Researcher: The target is the synovial sarcoma associated SS18 protein from Echinococcus.

Target sequence: MSWIIGTGEPPNKFTIGRIMDENDLLLDVINNKLAAGNFVDAASYQMVLQRNLVYLLGLSAQSKSPR

Starting minibinder: SSFIEKIKEWIKELEQEDSEERAKSLVSDALDQIYDYVEENIGDEQLIELVDVIKGKIDSMSIEELISQLKFIAQVLKAQ

Computed backbone of the complex, before any changes:
């Protein structure tokens, strides 16, 4: 799970930046786990990355529908 | 055709699936075949563990998560 999305906090400009920073760290962790042959851990972090990307895409779609 | 192409076909089927029950059944069957492929052709114990762990989590995953995990497995297998 993302460390940010599950807090119940409403998103703001700092939320998106923190999620993007988290994604950079997740990629590094995933790459290190793959290099070590720890596929189970890499897959777990990949799922967190996937949820973050879906969340960011949802925010982008919401901003295109102003109200 | 290569086994990776078979996984890609399962992913395409899963992308068109609206029923969680059918999606979980499709992924369960796919993971059984992936397990056999890895055991017979690769033999990496940590990769076998990955397949087993994902099989144990099927009931807790959404269709989107199932798709993501099959894509991840395909990436790992391509690197083998």
């Amino acid at each position: 799970m993302s460390w940010i999305i599950g807090t119940g906090e409403p998103p703001n400009k700092f939320t998106i930046g923190r999620i993007m920073d988290e994604n950079d760290l997740l990629l590094d962790v995933i790459n290190n786990k793959l290099a070590a042959g720890n596929f189970v851990d890499a897959a777990s972090y990949q799922m967190v990355l996937q949820r973050n990307l879906v969340y960011l895409l949802g925010l982008s779609a919401q901003s295109k529908s102003p109200r | 055709s290569s086994f990776i192409e078979k996984i890609k076909e399962w992913i395409k089927e899963l992308e068109q699936e609206d029923s969680e029950e059918r999606a979980k059944s499709l992924v369960s069957d796919a993971l059984d075949q992936i397990y056999d492929y890895v055991e017979e052709n690769i033999g990496d114990e940590q990769l076998i563990e990955l397949v087993d762990v994902i099989k144990g989590k099927i009931d807790s995953m959404s269709i989107e998560e199932l798709i993501s995990q099959l894509k991840f497995i395909a990436q790992v297998l391509k690197a083998q």

Every structure and every effect on binding discussed here comes from computation rather than experiment.

What does E21->P/L50->A/V53->L/E64->F do?

Modeller: It is predicted to stabilize the complex, and this candidate becomes the parent. The binder's A50 still touches target F39 and V40, while its L53 trades target V40 for M47. F64 lies against target L53, V54 and L57, where glutamate made no steady contact. P21 stays off the interface. Covering more hydrophobic surface plausibly helps, though no single change can take the credit.

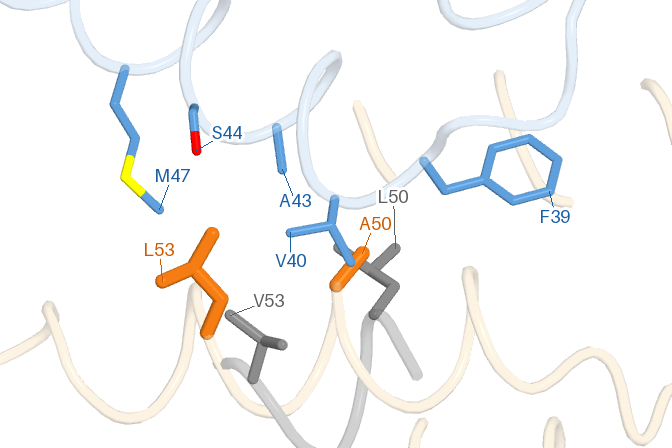
Binder changes L50->A/V53->L near target F39, V40 and M47, with old side chains gray, new ones orange and target residues blue. In every panel, a dashed line is a polar contact in that particular model; the text counts only contacts that most of the models share.

Researcher: How does A50->Q/S60->L/E65->Q compare?

Modeller: It is a much poorer predicted binder, with no reliable placement on the target. In the parent, A50 sits against target F39 and V40, S60 grazes target R51, and E65 touches target V54. Glutamine may be too polar for the first site, and neutralizing E65 removes a negative charge near that arginine.

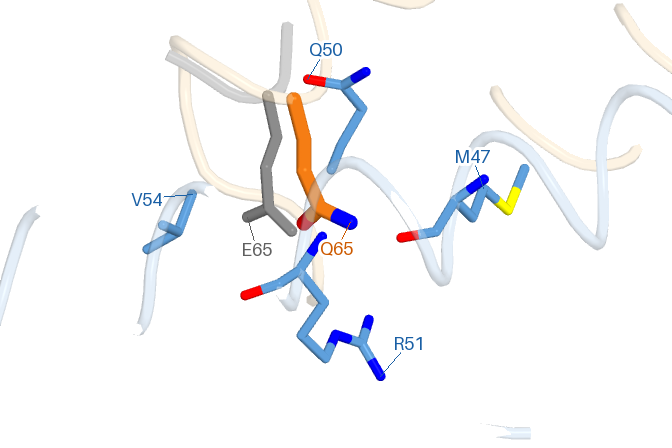
Binder E65->Q overlaid on the parent's pose, near target Q50, R51 and V54.

Researcher: And D44->H/L53->F/F64->Y/E65->K?

Modeller: That is predicted to destabilize the complex severely, leaving the pose uncertain. The original residues contact target F39, M47 and the patch around V54. Lysine might repel target R51, and the larger rings might fit badly.

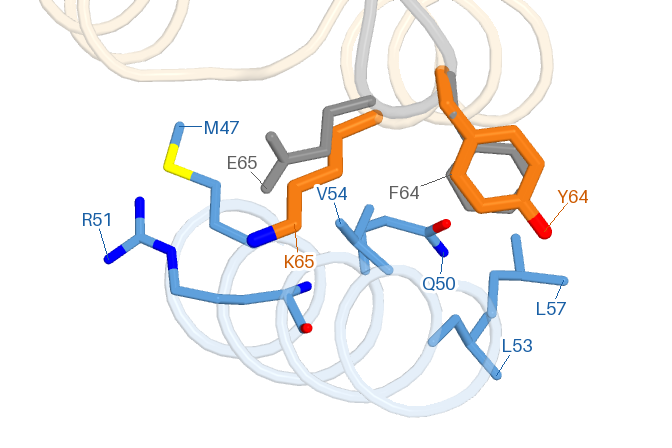
Binder F64->Y/E65->K overlaid on the parent's pose, near target R51, L53, V54 and L57.

Researcher: What about Q46->H/E49->F/I54->Y?

Modeller: Predicted binding is far poorer, and no dependable pose emerges. The binder's Q46 normally hydrogen-bonds to the backbone of target F39 and V40, which E49 only brushes. Its I54 rests on target A43 and M47, where a tyrosine may lack room.

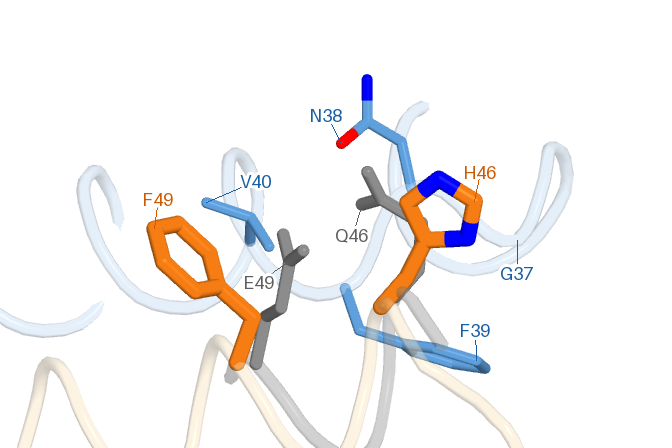
Binder Q46->H/E49->F beside target N38, F39 and V40.

Researcher: What happens with D44->L/Q46->D/S62->A?

Modeller: A large destabilization is predicted. Yet L44 still touches target F39, and D46 keeps the backbone hydrogen bonds, though its packing shifts from target V40 to N38. A62 loses only a faint contact with target V54. These small differences don't explain the size of the loss.

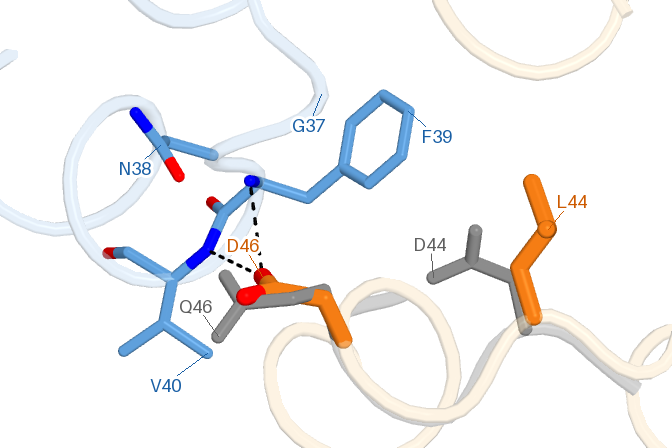
Binder D44->L/Q46->D beside target N38, F39 and V40.

Researcher: How does Q46->H/S68->A fare?

Modeller: It is a poorer predicted binder. Histidine merely skims target G37, F39 and V40, without glutamine's backbone hydrogen bonds. A68 still touches target Q50 but cannot hydrogen-bond to it. Either loss could contribute.

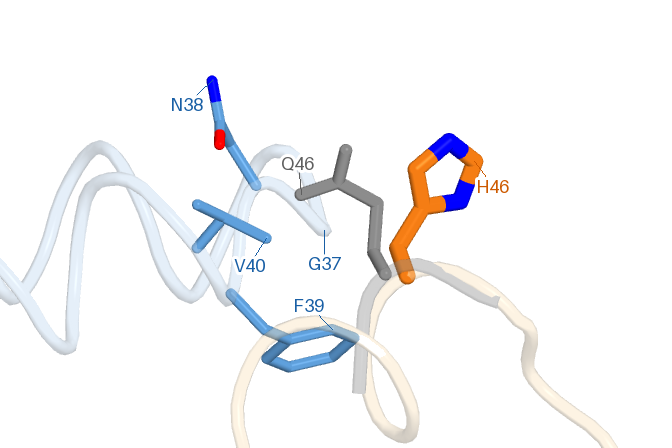
Binder Q46->H beside target G37, F39 and V40.

Researcher: What comes of I54->W/F72->M/Q80->F?

Modeller: The complex is predicted to be much less stable, with no convincing arrangement. The parent's F72 nestles among target L34, A42, A43 and Q46, and flexible methionine may fill that space less well. Tryptophan could crowd target A43 and M47. Q80 had only grazed target F39.

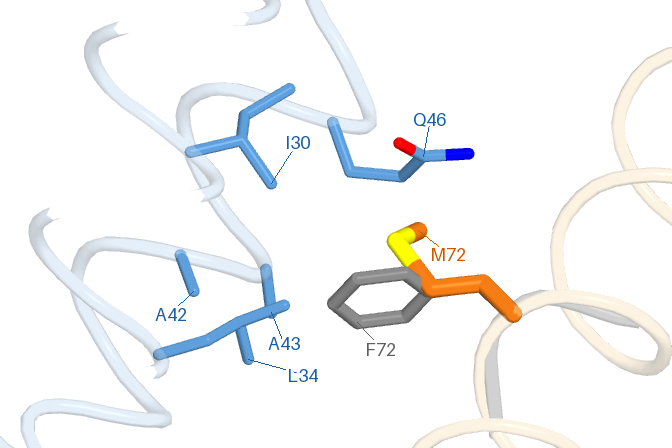
Binder F72->M overlaid on the parent's pose, among target L34, A42, A43 and Q46.

Researcher: And Q46->E/L47->V?

Modeller: The pair is predicted to destabilize the complex. E46 retains the contacts with target F39 and V40, and V47 still meets F39, although binder D44 no longer does. Glutamate lacks glutamine's side-chain hydrogen-bond donor and valine has less reach than leucine, so the fit may be subtly weaker.

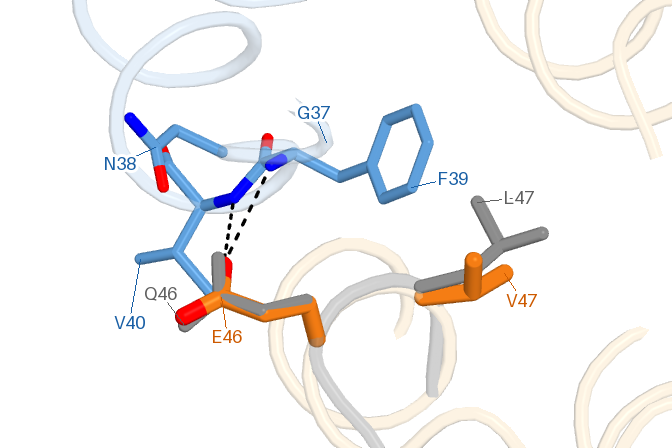
Binder Q46->E/L47->V beside target F39 and V40.

Researcher: What is the effect of D44->E/L53->M?

Modeller: This is a far poorer predicted binder, whose position cannot be settled. In the parent, D44 touches target F39 and L53 touches target M47. Both replacements are chemically mild, and those contacts don't account for such a drop.

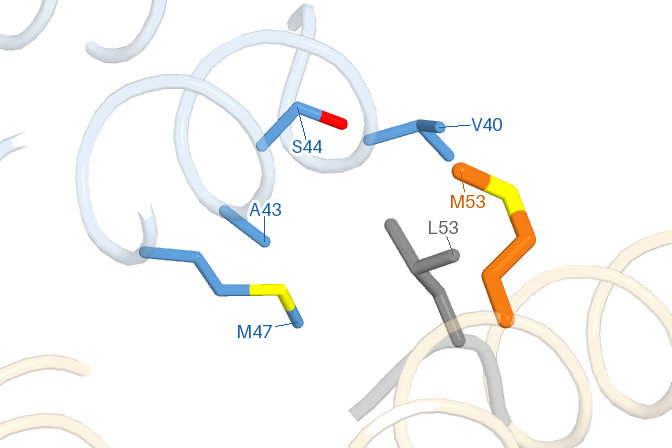
Binder L53->M overlaid on the parent's pose, near target A43, S44 and M47.

Researcher: What does Q69->T/F72->Y/V76->A give?

Modeller: A poorer predicted binder, despite new hydrogen bonds from T69 to target Q50 and from Y72 to the backbone of target F39 and A43. Y72 keeps the ring's old neighbours and A76 still touches target F39, but binder M61 leaves target M47. The bonds may not repay burying a hydroxyl and trimming the valine.

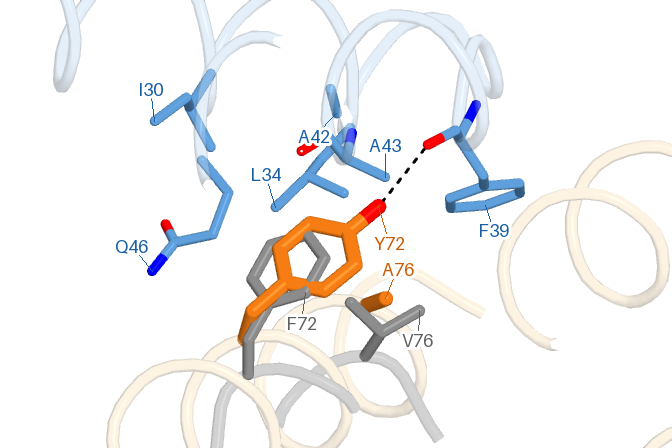
Binder F72->Y/V76->A near target L34, F39, A43 and Q46.

Researcher: How about L47->Y/K57->Q/S68->V?

Modeller: These are predicted to destabilize the complex greatly, and the docking becomes unreliable. The parent's L47 leans on target F39, K57 on target M47, and S68 hydrogen-bonds to target Q50. Extra bulk at 47 or 68 could hold the helices apart, and glutamine offers less aliphatic surface than lysine.

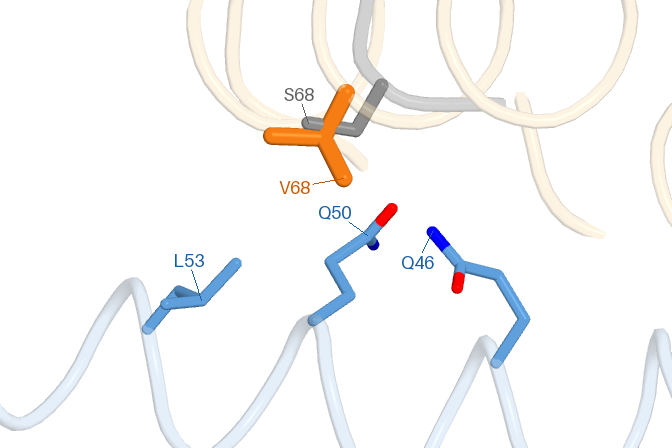
Binder S68->V beside target Q46, Q50 and L53.

Researcher: And L53->E/S62->N/E65->N/Q80->E?

Modeller: Predicted binding falls steeply, with no trustworthy pose. Glutamate puts a charge where leucine met hydrophobic target M47, while N65 shortens and neutralizes a side chain touching target V54. Either might hurt; S62 and Q80 made only glancing contacts.

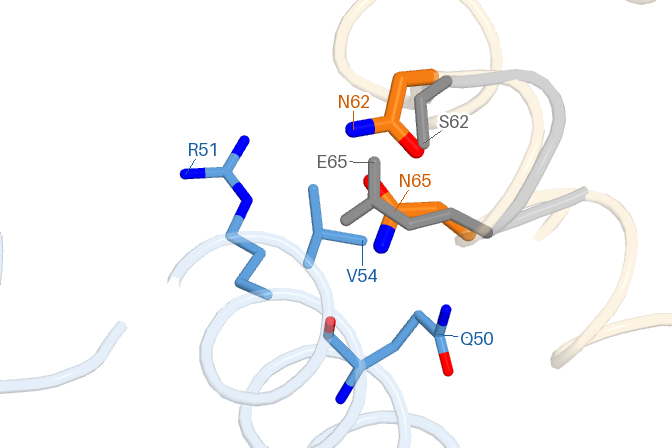
Binder S62->N/E65->N near target Q50, R51 and V54.

Researcher: What does F64->L/Q75->R do?

Modeller: It gives a better predicted binder, which takes over as parent. Leucine keeps target V54 but gives up target L53 and L57. R75 hydrogen-bonds to target N31, where glutamine had no steady partner. Binder S68 and Q69 also gain hydrogen bonds to target Q46 and Q50, respectively. Helix 4 may be seating better, though the two changes cannot be separated.

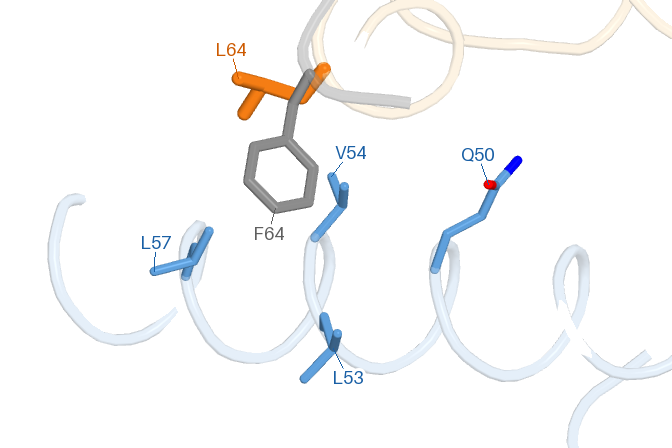
Binder F64->L beside target L53, V54 and L57.

Researcher: What about S68->G/Q69->N/I73->V?

Modeller: Stabilization is predicted, so this is the new parent. G68 surrenders serine's hydrogen bonds to target Q46 and Q50. N69 moves its hydrogen bond from target Q50 to Q46, while lying against M47 and Q50. V73 has no steady target contact, and binder L53 adds target S44. Smaller side chains may let the helices approach more closely.

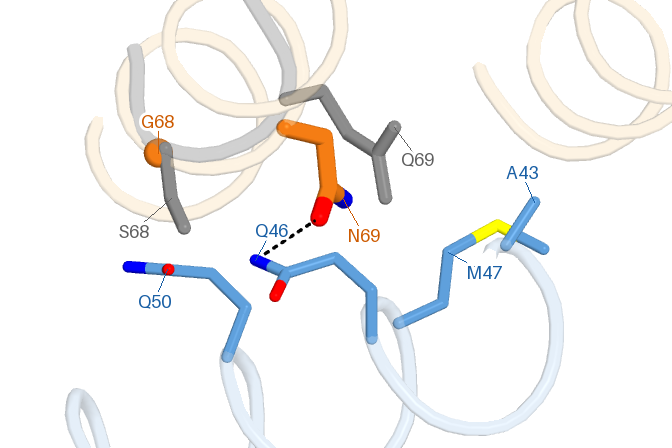
Binder S68->G/Q69->N near target Q46, M47 and Q50.

Researcher: And L47->I/N69->G/Q80->V?

Modeller: That is a much poorer predicted binder. I47 and V80 both touch target F39, but G69 loses the bond to target Q46 and hardly reaches Q50. Despite gains elsewhere, binder A50, L53 and I54 lose target V40, M47 and A43, respectively. Consecutive glycines may also loosen helix 4.

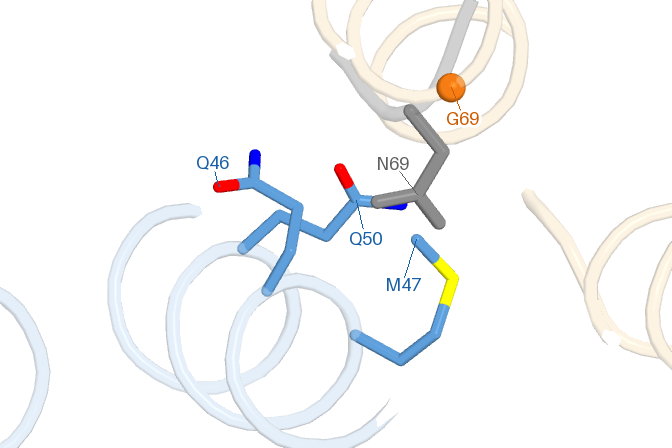
Binder N69->G beside target Q46, M47 and Q50.

Researcher: How does Q46->Y/L47->G/F72->M turn out?

Modeller: It is predicted to destabilize the complex sharply, with no credible pose. The changes replace the glutamine bonded to the backbone of target F39 and V40, the leucine on F39, and the ring beside target L34, probably weakening neighbouring anchors together.

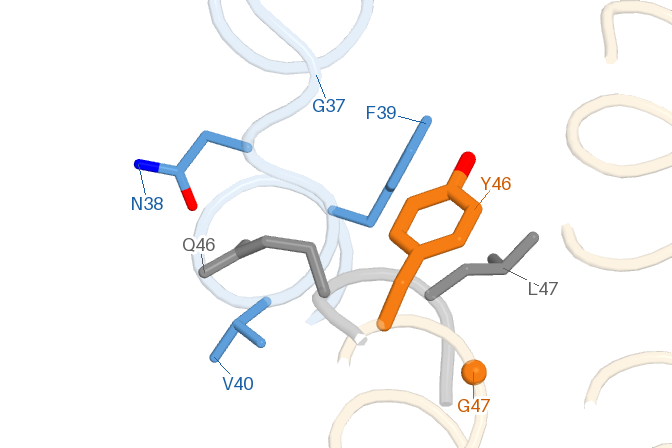
Binder Q46->Y/L47->G overlaid on the parent's pose, near target F39 and V40.

Researcher: Which design comes out best?

Modeller: The one carrying E21->P/L50->A/V53->L/E64->L/S68->G/Q69->N/I73->V/Q75->R. It is a far better predicted binder than the start, with a confidently modelled interface.

Final sequence: SSFIEKIKEWIKELEQEDSEPRAKSLVSDALDQIYDYVEENIGDEQLIEAVDLIKGKIDSMSILELIGNLKFVARVLKAQ

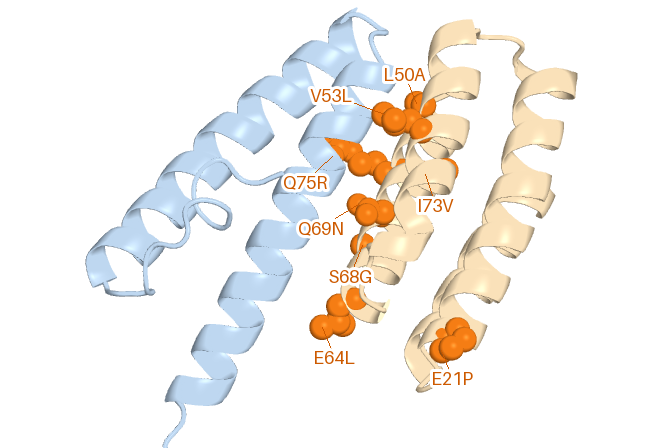
The final complex, with the target pale blue, the binder pale orange and side chains that differ from the start as orange spheres.

Researcher: What does this target want from a binder?

Modeller: The predictions favor a compact hydrophobic face with well-placed polar partners. Binder L47, A50 and V76 surround target F39, while binder Q46 bonds to the backbone there. Binder L53, I54, K57 and M61 cover target M47, F72 fills the site beside target L34 and A43, and L64 meets target V54. Among the polar links, binder E65 forms a salt bridge with target R51, N69 bonds to target Q46, and R75 reaches target N31. Glycine suits binder position 68 when paired with N69.

Because changes came in groups, the cautions are tentative. The predictions disfavor replacing binder Q46, L47 or F72, putting aromatics at 53 or 54, placing a charge at 53, removing the acid at 65, and adding a second glycine at 69.